Tuning a minibinder against a surface-adhesin protein E-like domain

An arginine stood out at the binding site, paired with a second arginine beside a patch of hydrophobic side chains and an exposed strand edge. The target was a surface-adhesin protein E-like domain-containing protein from Pseudomonadota, and the binder had 91 residues. Nothing was measured in a lab: every structure and effect came from computer prediction.

Target: MSLVVNFSAQAAEWAPVIQVGDNVREIDTSSIVGTPPVFAYVTRHVFGDLNEYRIGKRGIKYLVISSKADCRRQTTSRLTVDAYDENMSLVSNQAIQNPEETVASPESIEEAVLKYVCQPK

Starting binder: EEEEEIKYKVKITLDGKEQELKLKVPPDDDFDEESIIQLLLLILQEILGVKFTASGPGPTANGTTITITGTRTDTTTKKTSKLKATATLVK

Predicted complex (target, then binder):
């Protein structure tokens, strides 16, 4: 009896949301679930410069972030943040125990994510 | 795979609001104290939604405790927020 929670990176439907310099924030479009105004979703931050964050000899290539958004309040909260190196090997995982909502700043990555998640289909 | 995870309890305070997380690191990595500090900075930046600038004494390590302090300035309102994060090794 095993319940395996797969991060479906290969089955995920990654779409770019915003690029800032060499870094890209992508959203798994298949992960967006919920009832307006509240959605849950998965994004990843893809680092272009592996020297920006190095943990020992490993460069961090991806942050995979599960989140909730409140489209009415224009807030997001982070539920989990998992870091991966360039070989897709897990470097760290963490669950935020008491996630707090954060209002997205103008022109931020979070604002771009909110616009994507909160758009009418 | 038999794992002896390294665990930190992290308490984060920003403008009187507190968050808590547990940081888990697989034991097969070459993690030293500096690497844990860099990972914390990365995670804090993502959770807080902005890149913050540390001020005052930099990150310190006391064997079992890592403390990060800093400030964040909202570029629109010019308001400054104070950050403190304390990561304590779970024995």
């Amino acid at each position: 009896m095993s319940l395996v929670v797969n991060f479906s990176a290969q089955a995920a439907e990654w779409a770019p949301v915003i690029q800032v310099g060499d870094n890209v924030r992508e959203i798994d479009t298949s992960s967006i679930v919920g009832t307006p105004p509240v959605f849950a979703y998965v994004t990843r931050h893809v680092f272009g410069d592996l020297n920006e964050y190095r943990i020992g000899k490993r460069g961090i290539k991806y942050l995979v972030i599960s989140s909730k958004a409140d489209c009415r309040r224009q807030t997001t909260s982070r539920l989990t943040v998992d870091a991966y190196d360039e070989n897709m090997s897990l470097v760290s995982n963490q669950a935020i125990q008491n996630p707090e909502e954060t209002v997205a700043s103008p022109e931020s990555i979070e604002e771009a994510v909110l616009k994507y998640v909160c758009q009418p289909k | 795979e038999e794992e002896e995870e390294i665990k930190y309890k992290v308490k984060i305070t920003l403008d009187g609001k507190e968050q808590e997380l547990k940081l888990k690191v697989p034991p097969d990595d070459d993690f030293d104290e500096e690497s844990i500090i860099q990972l914390l900075l990365l995670i804090l930046q993502e959770i807080l939604g902005v890149k913050f600038t540390a001020s005052g004494p930099g990150p310190t390590a006391n064997g079992t405790t890592i403390t990060i302090t800093g400030t964040r300035t909202d570029t629109t309102t010019k308001k400054t927020s104070k950050l403190k994060a304390t990561a304590t090794l779970v024995k």

The binder laid its second strand along the target's strand edge, while its helix reached the hydrophobic patch and target Arg25 and Arg78. Each round mutated the reference, the best design so far.

Round 1 tried E20I/K22R/K51M. Binder Glu20 paired its backbone with target Gln97, while Lys22 and Lys51 only grazed the target. In this variant, the predicted hold on the target was weaker, and it was discarded. Ile20 kept the pairing and Arg22 added a backbone hydrogen bond to target Ala95, so the contacts did not explain the decline.

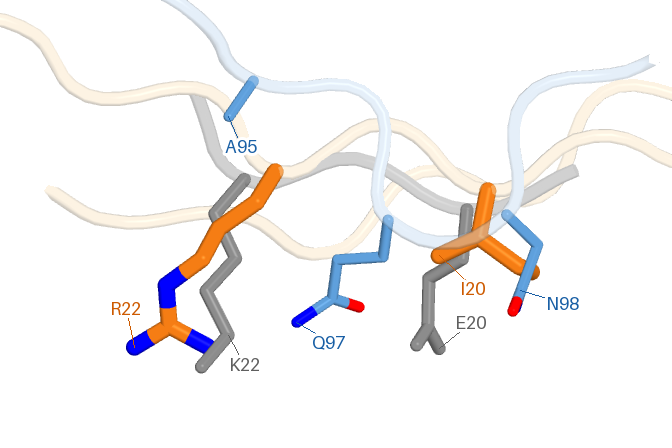
E20I and K22R near target Ala95, Gln97 and Asn98, with old side chains gray, new ones orange and target residues blue. The close-ups each come from a single predicted structure, whose polar contacts are dashed; the text counts only contacts that most of the models share.

Round 2 tried E20Y/L23Y/L42G. Besides Glu20, this changed binder Leu23, resting on target Gln94, and Leu42, nestled against target Tyr53, Ile60 and Leu63. The variant showed far poorer predicted binding, with no reliable placement. Glycine removes a hydrophobic side chain and destabilizes helices, a plausible cause, though either tyrosine could have contributed.

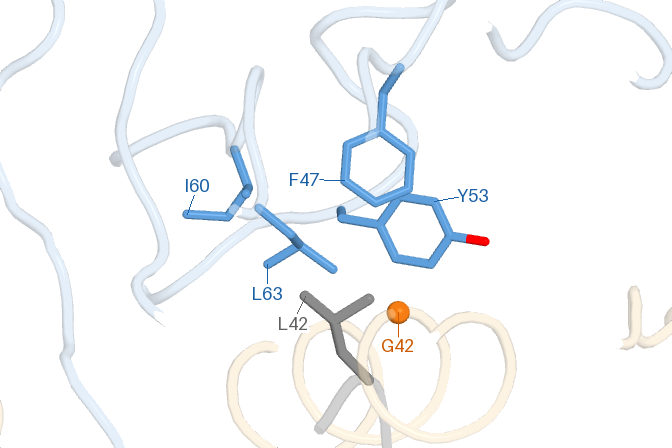
L42G beside target Phe47, Tyr53, Ile60 and Leu63.

Round 3 tried L23I/D29N/E46P. Binder Leu23 touched target Gln94, Asp29 had no lasting contact, and Glu46 formed salt bridges with target Arg25 and Arg78. This variant was dropped, being modelled to bind far worse. No convincing complex emerged, possibly because proline both removes the charge and disrupts a helix.

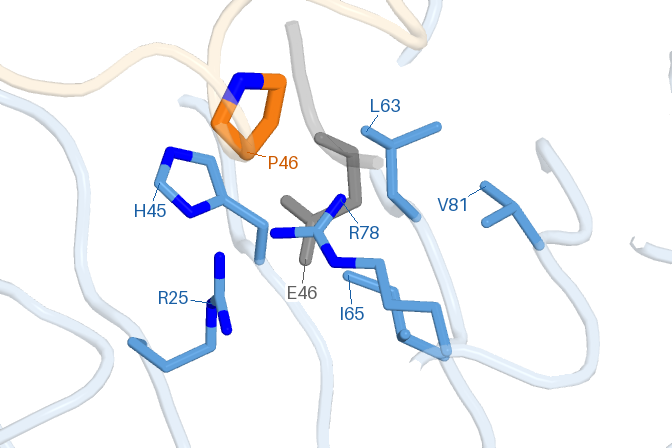
E46P beside target Arg25, Leu63, Ile65 and Arg78.

Round 4 tried T13K/E46D/T76H, shortening the binder's bridging glutamate and replacing threonines with little or no target contact. Together they greatly weakened predicted binding, leaving the binder's position uncertain. Aspartate's shorter reach may have mattered, but the effects could not be separated.

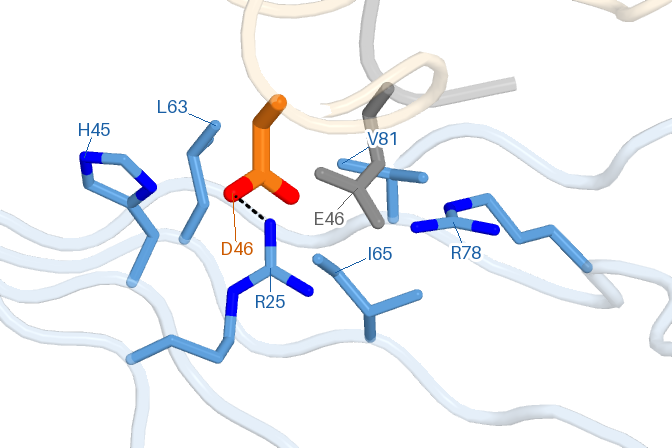
E46D beside target Arg25, Arg78 and Val81.

Round 5 tried I47D alone, at a binder helix residue that leaned on target Ile96. The variant showed sharply reduced computed binding and no dependable pose. A charge probably fitted badly among hydrophobic neighbors.

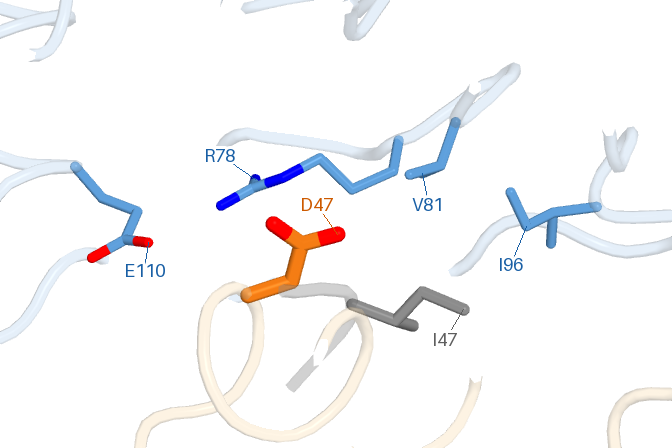
I47D, overlaid on the earlier design's pose, near target Arg78, Val81, Ile96 and Glu110.

Round 6 tried E20D/V25E/E46Q. Binder Glu20 paired with target Gln97, Val25 skimmed target Val91 and Ser92, and Glu46 bridged the arginines. The prediction was that this set greatly weakened binding, and no trustworthy pose was found. Neutral glutamine cannot form salt bridges, and a charge at position 25 may have added to the cost.

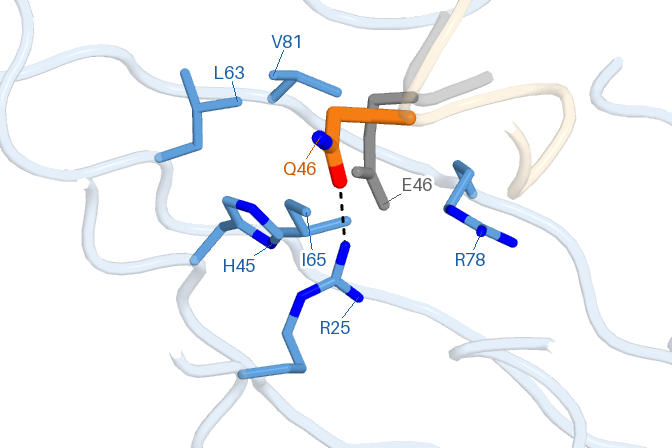
E46Q beside target Arg25, Ile65 and Arg78.

Round 7 tried K22D/L23S/K51D. Binder Lys22 brushed the target's strand edge, Leu23 rested on target Gln94, and Lys51 brushed target Glu52. Here the predicted hold was stronger, and the variant became the reference. Asp22 paired its backbone with target Ala95 and hydrogen-bonded to Gln97, Ser23 hydrogen-bonded to target Gln94, and Asp51 made no lasting contact. Binder Lys17 also gained a salt bridge to target Glu100. Small polar side chains may have suited this glutamine-lined edge, though no mutation could be credited alone.

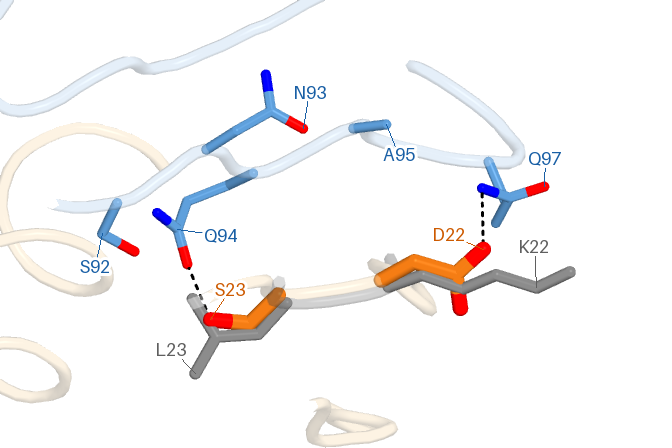
K22D and L23S along target Asn93, Gln94, Ala95 and Gln97.

Round 8 tried L21F/F31E/E46Q. Binder Leu21 touched target Ile96, Phe31 touched target Ile55, and Glu46 held the arginines. The variant showed much poorer modelled binding and could not be placed with confidence. Losing both the salt bridges and a hydrophobic contact could account for that.

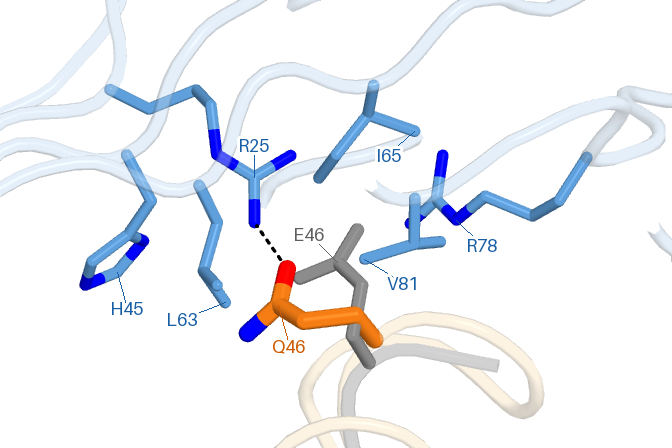
E46Q among target Arg25, Leu63, Arg78 and Val81.

Round 9 tried E20D/D22E/D28N. Binder Glu20 and Asp22 both engaged target Gln97, while Asp28 lay at the fringe of target Arg58. The predicted result was neither gain nor loss, so the reference stayed. Backbone pairing survived, and Asp20's new hydrogen bond to target Asn98 perhaps offset the loss of position 22's bond to Gln97 and of binder Ile47's contact with target Ile96.

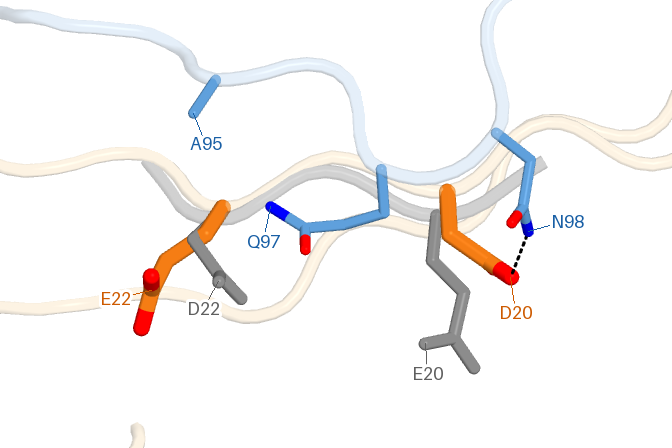
E20D and D22E near target Ala95, Gln97 and Asn98.

Round 10 tried D22E/L42Q/E46Q. Binder Asp22 bonded to target Ala95 and Gln97, Leu42 filled the hydrophobic patch, now including target Phe47, and Glu46 met the arginines. These mutations severely weakened predicted binding, and no credible pose remained. Since D22E had been tolerated in round 9, the helix changes were the likelier cause.

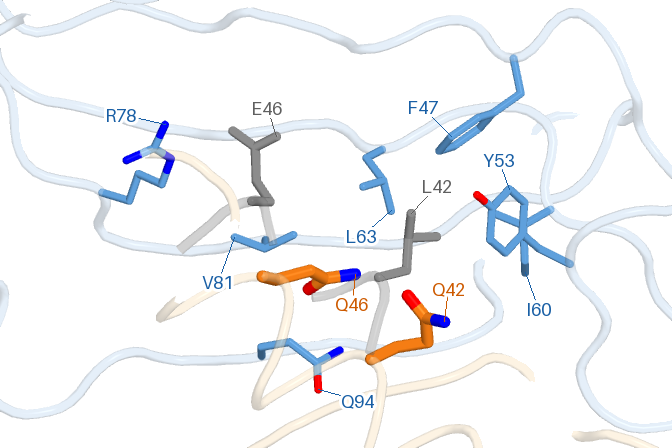
E46Q and L42Q, overlaid on the earlier design's pose, near target Tyr53, Leu63, Arg78 and Val81.

Round 11 tried E46D alone. Besides its salt bridges, binder Glu46 lay against target Leu63, Ile65 and Val81. The variant showed reduced predicted binding and was set aside. Asp46 kept the salt bridges but lost Ile65 and Val81, and several contacts elsewhere disappeared. Charge was apparently not enough: glutamate's extra methylene seemed to supply reach and packing.

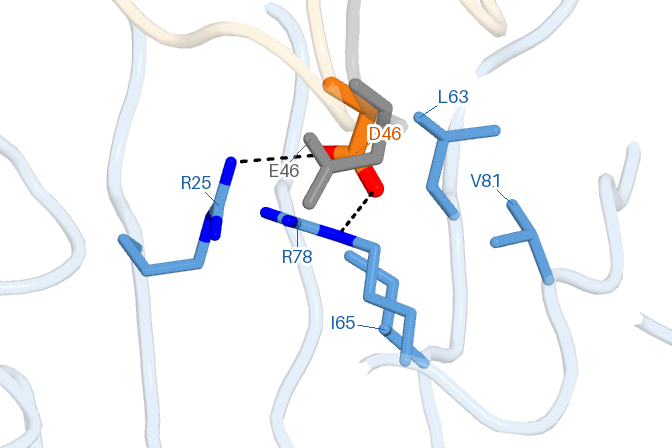
E46D among target Arg25, Leu63, Ile65, Arg78 and Val81.

Round 12 tried E20Q/L42Q/D51E. Binder Glu20 paired with target Gln97, Leu42 sat in the hydrophobic patch, and Asp51 had no stable partner. This set was expected to weaken binding and was not kept. Contacts at positions 20 and 51 were unchanged, but Gln42 retained only target Tyr53, suggesting that a polar amide filled the patch poorly.

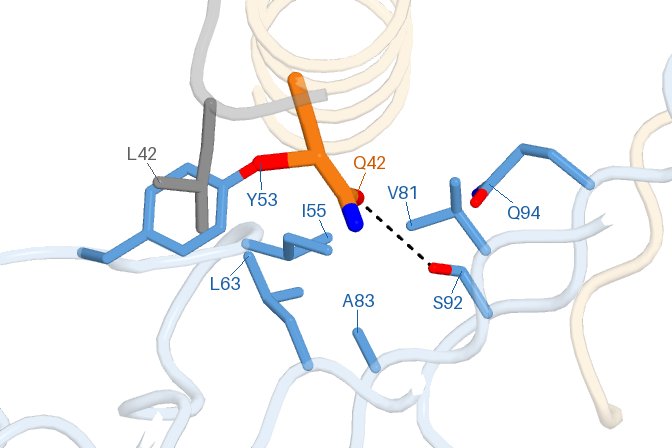
L42Q near target Tyr53, Ile55, Leu63 and Val81.

Round 13 tried P26L alone, where the binder's proline rested on target Val91. The computed hold on the target was stronger, making this the new reference. Leu26 paired its backbone with Val91, made a backbone hydrogen bond to target Arg58 and touched target Leu90. Binder Asp28 gained a salt bridge to Arg58. Proline lacks a backbone NH, so replacing it probably let the strand pairing extend.

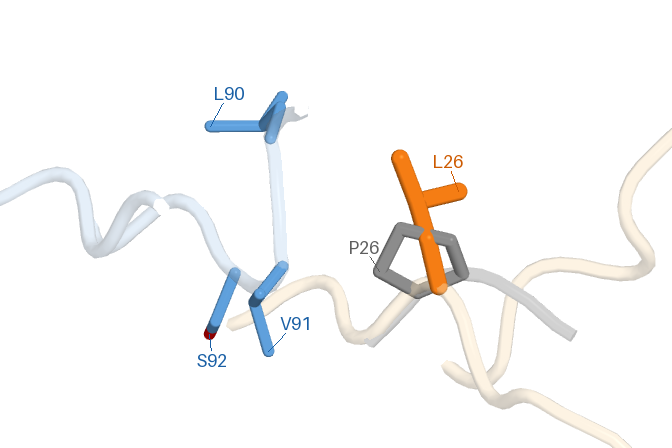
P26L beside target Leu90, Val91 and Ser92.

Round 14 tried S23Y/D28R/L42F. Binder Ser23 hydrogen-bonded to target Gln94, Asp28 engaged target Lys57 and Arg58, and Leu42 occupied the patch. The variant showed poorer predicted binding and was rejected. Tyr23 lost the hydrogen bond, Arg28 put a positive charge beside Arg58, and Phe42 lost target Ile60. Any of these could have been responsible.

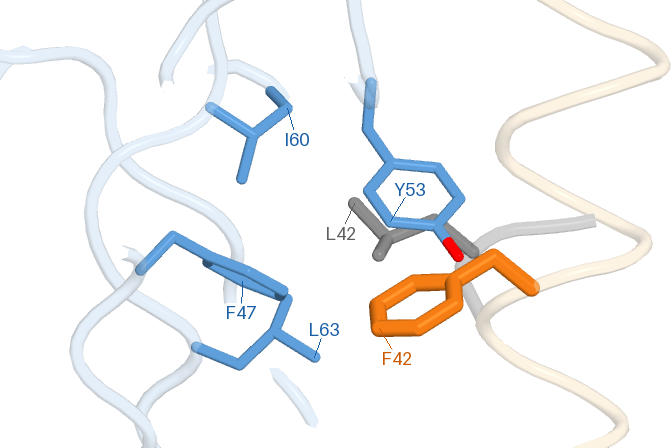
L42F against target Phe47, Tyr53, Ile60 and Leu63.

Round 15 tried Q19H, at a binder residue that hardly reached target Glu100. Modelled binding neither rose nor fell appreciably, and the reference stood. Histidine was equally peripheral, which probably explained the indifference.

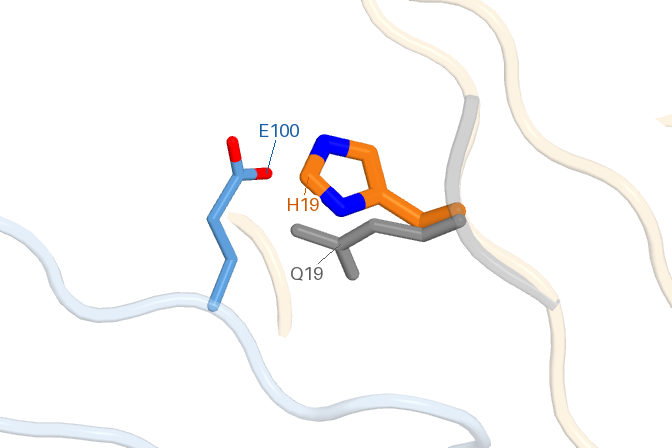
Q19H near target Glu100.

Round 16 tried E3L/E20K/Q38N. Binder Glu3 had no lasting contact, Glu20 paired with target Gln97, and Gln38 skirted target Arg54 and Ile55. The set improved predicted binding and was kept. Asn38 settled against target Tyr53 and hydrogen-bonded to the backbone of Arg54, while contacts at positions 3 and 20 were unchanged. That made Q38N a plausible, though unisolated, contributor.

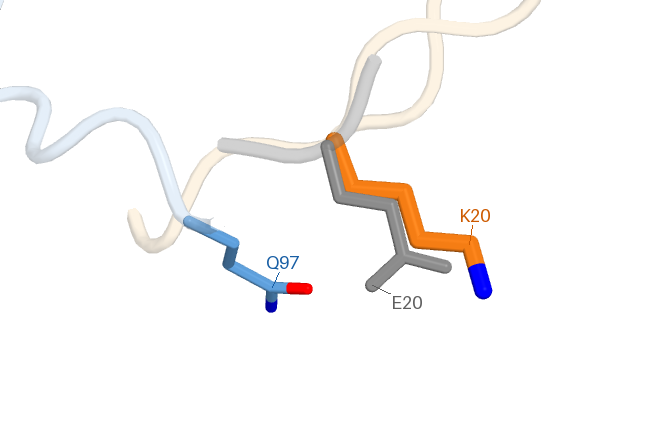
E20K beside target Gln97.

This last variant was the best overall, with a confidently modelled interface and far better predicted binding than the start. It carried E3L/E20K/K22D/L23S/P26L/Q38N/K51D.

Final binder: EELEEIKYKVKITLDGKEQKLDSKVLPDDDFDEESIINLLLLILQEILGVDFTASGPGPTANGTTITITGTRTDTTTKKTSKLKATATLVK

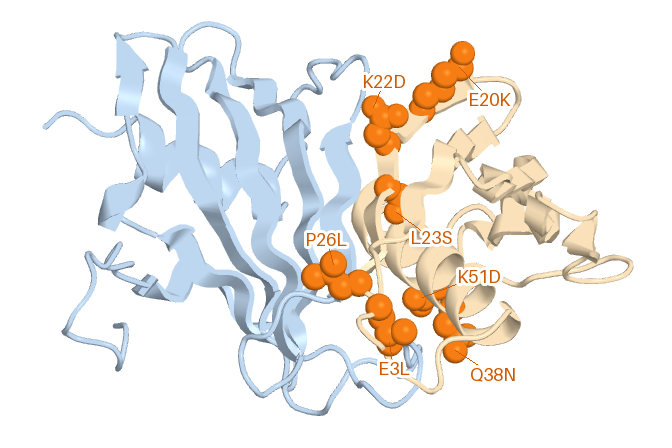
The final complex, with the target pale blue, the binder pale orange and side chains that differ from the start as orange spheres.

The predictions favored a binder anchored by glutamate at position 46, long enough to bridge target Arg25 and Arg78 while lying over hydrophobic residues, and by leucine at 42 against target Tyr53, Ile60 and Leu63. They favored an unbroken strand from binder positions 20 to 26 along target Val91 to Gln97, with leucine rather than proline at 26. With less certainty, they favored small polar residues at 22, 23 and 38, and an acid at 28 facing the target's basic loop. Position 20, pairing through its backbone, accepted either charge. The changes to avoid were shortening Glu46 or putting aspartate at 47 and, judging from combined mutations, neutralizing Glu46, replacing Leu42 with glycine, glutamine or phenylalanine, or placing a positive charge beside target Arg58.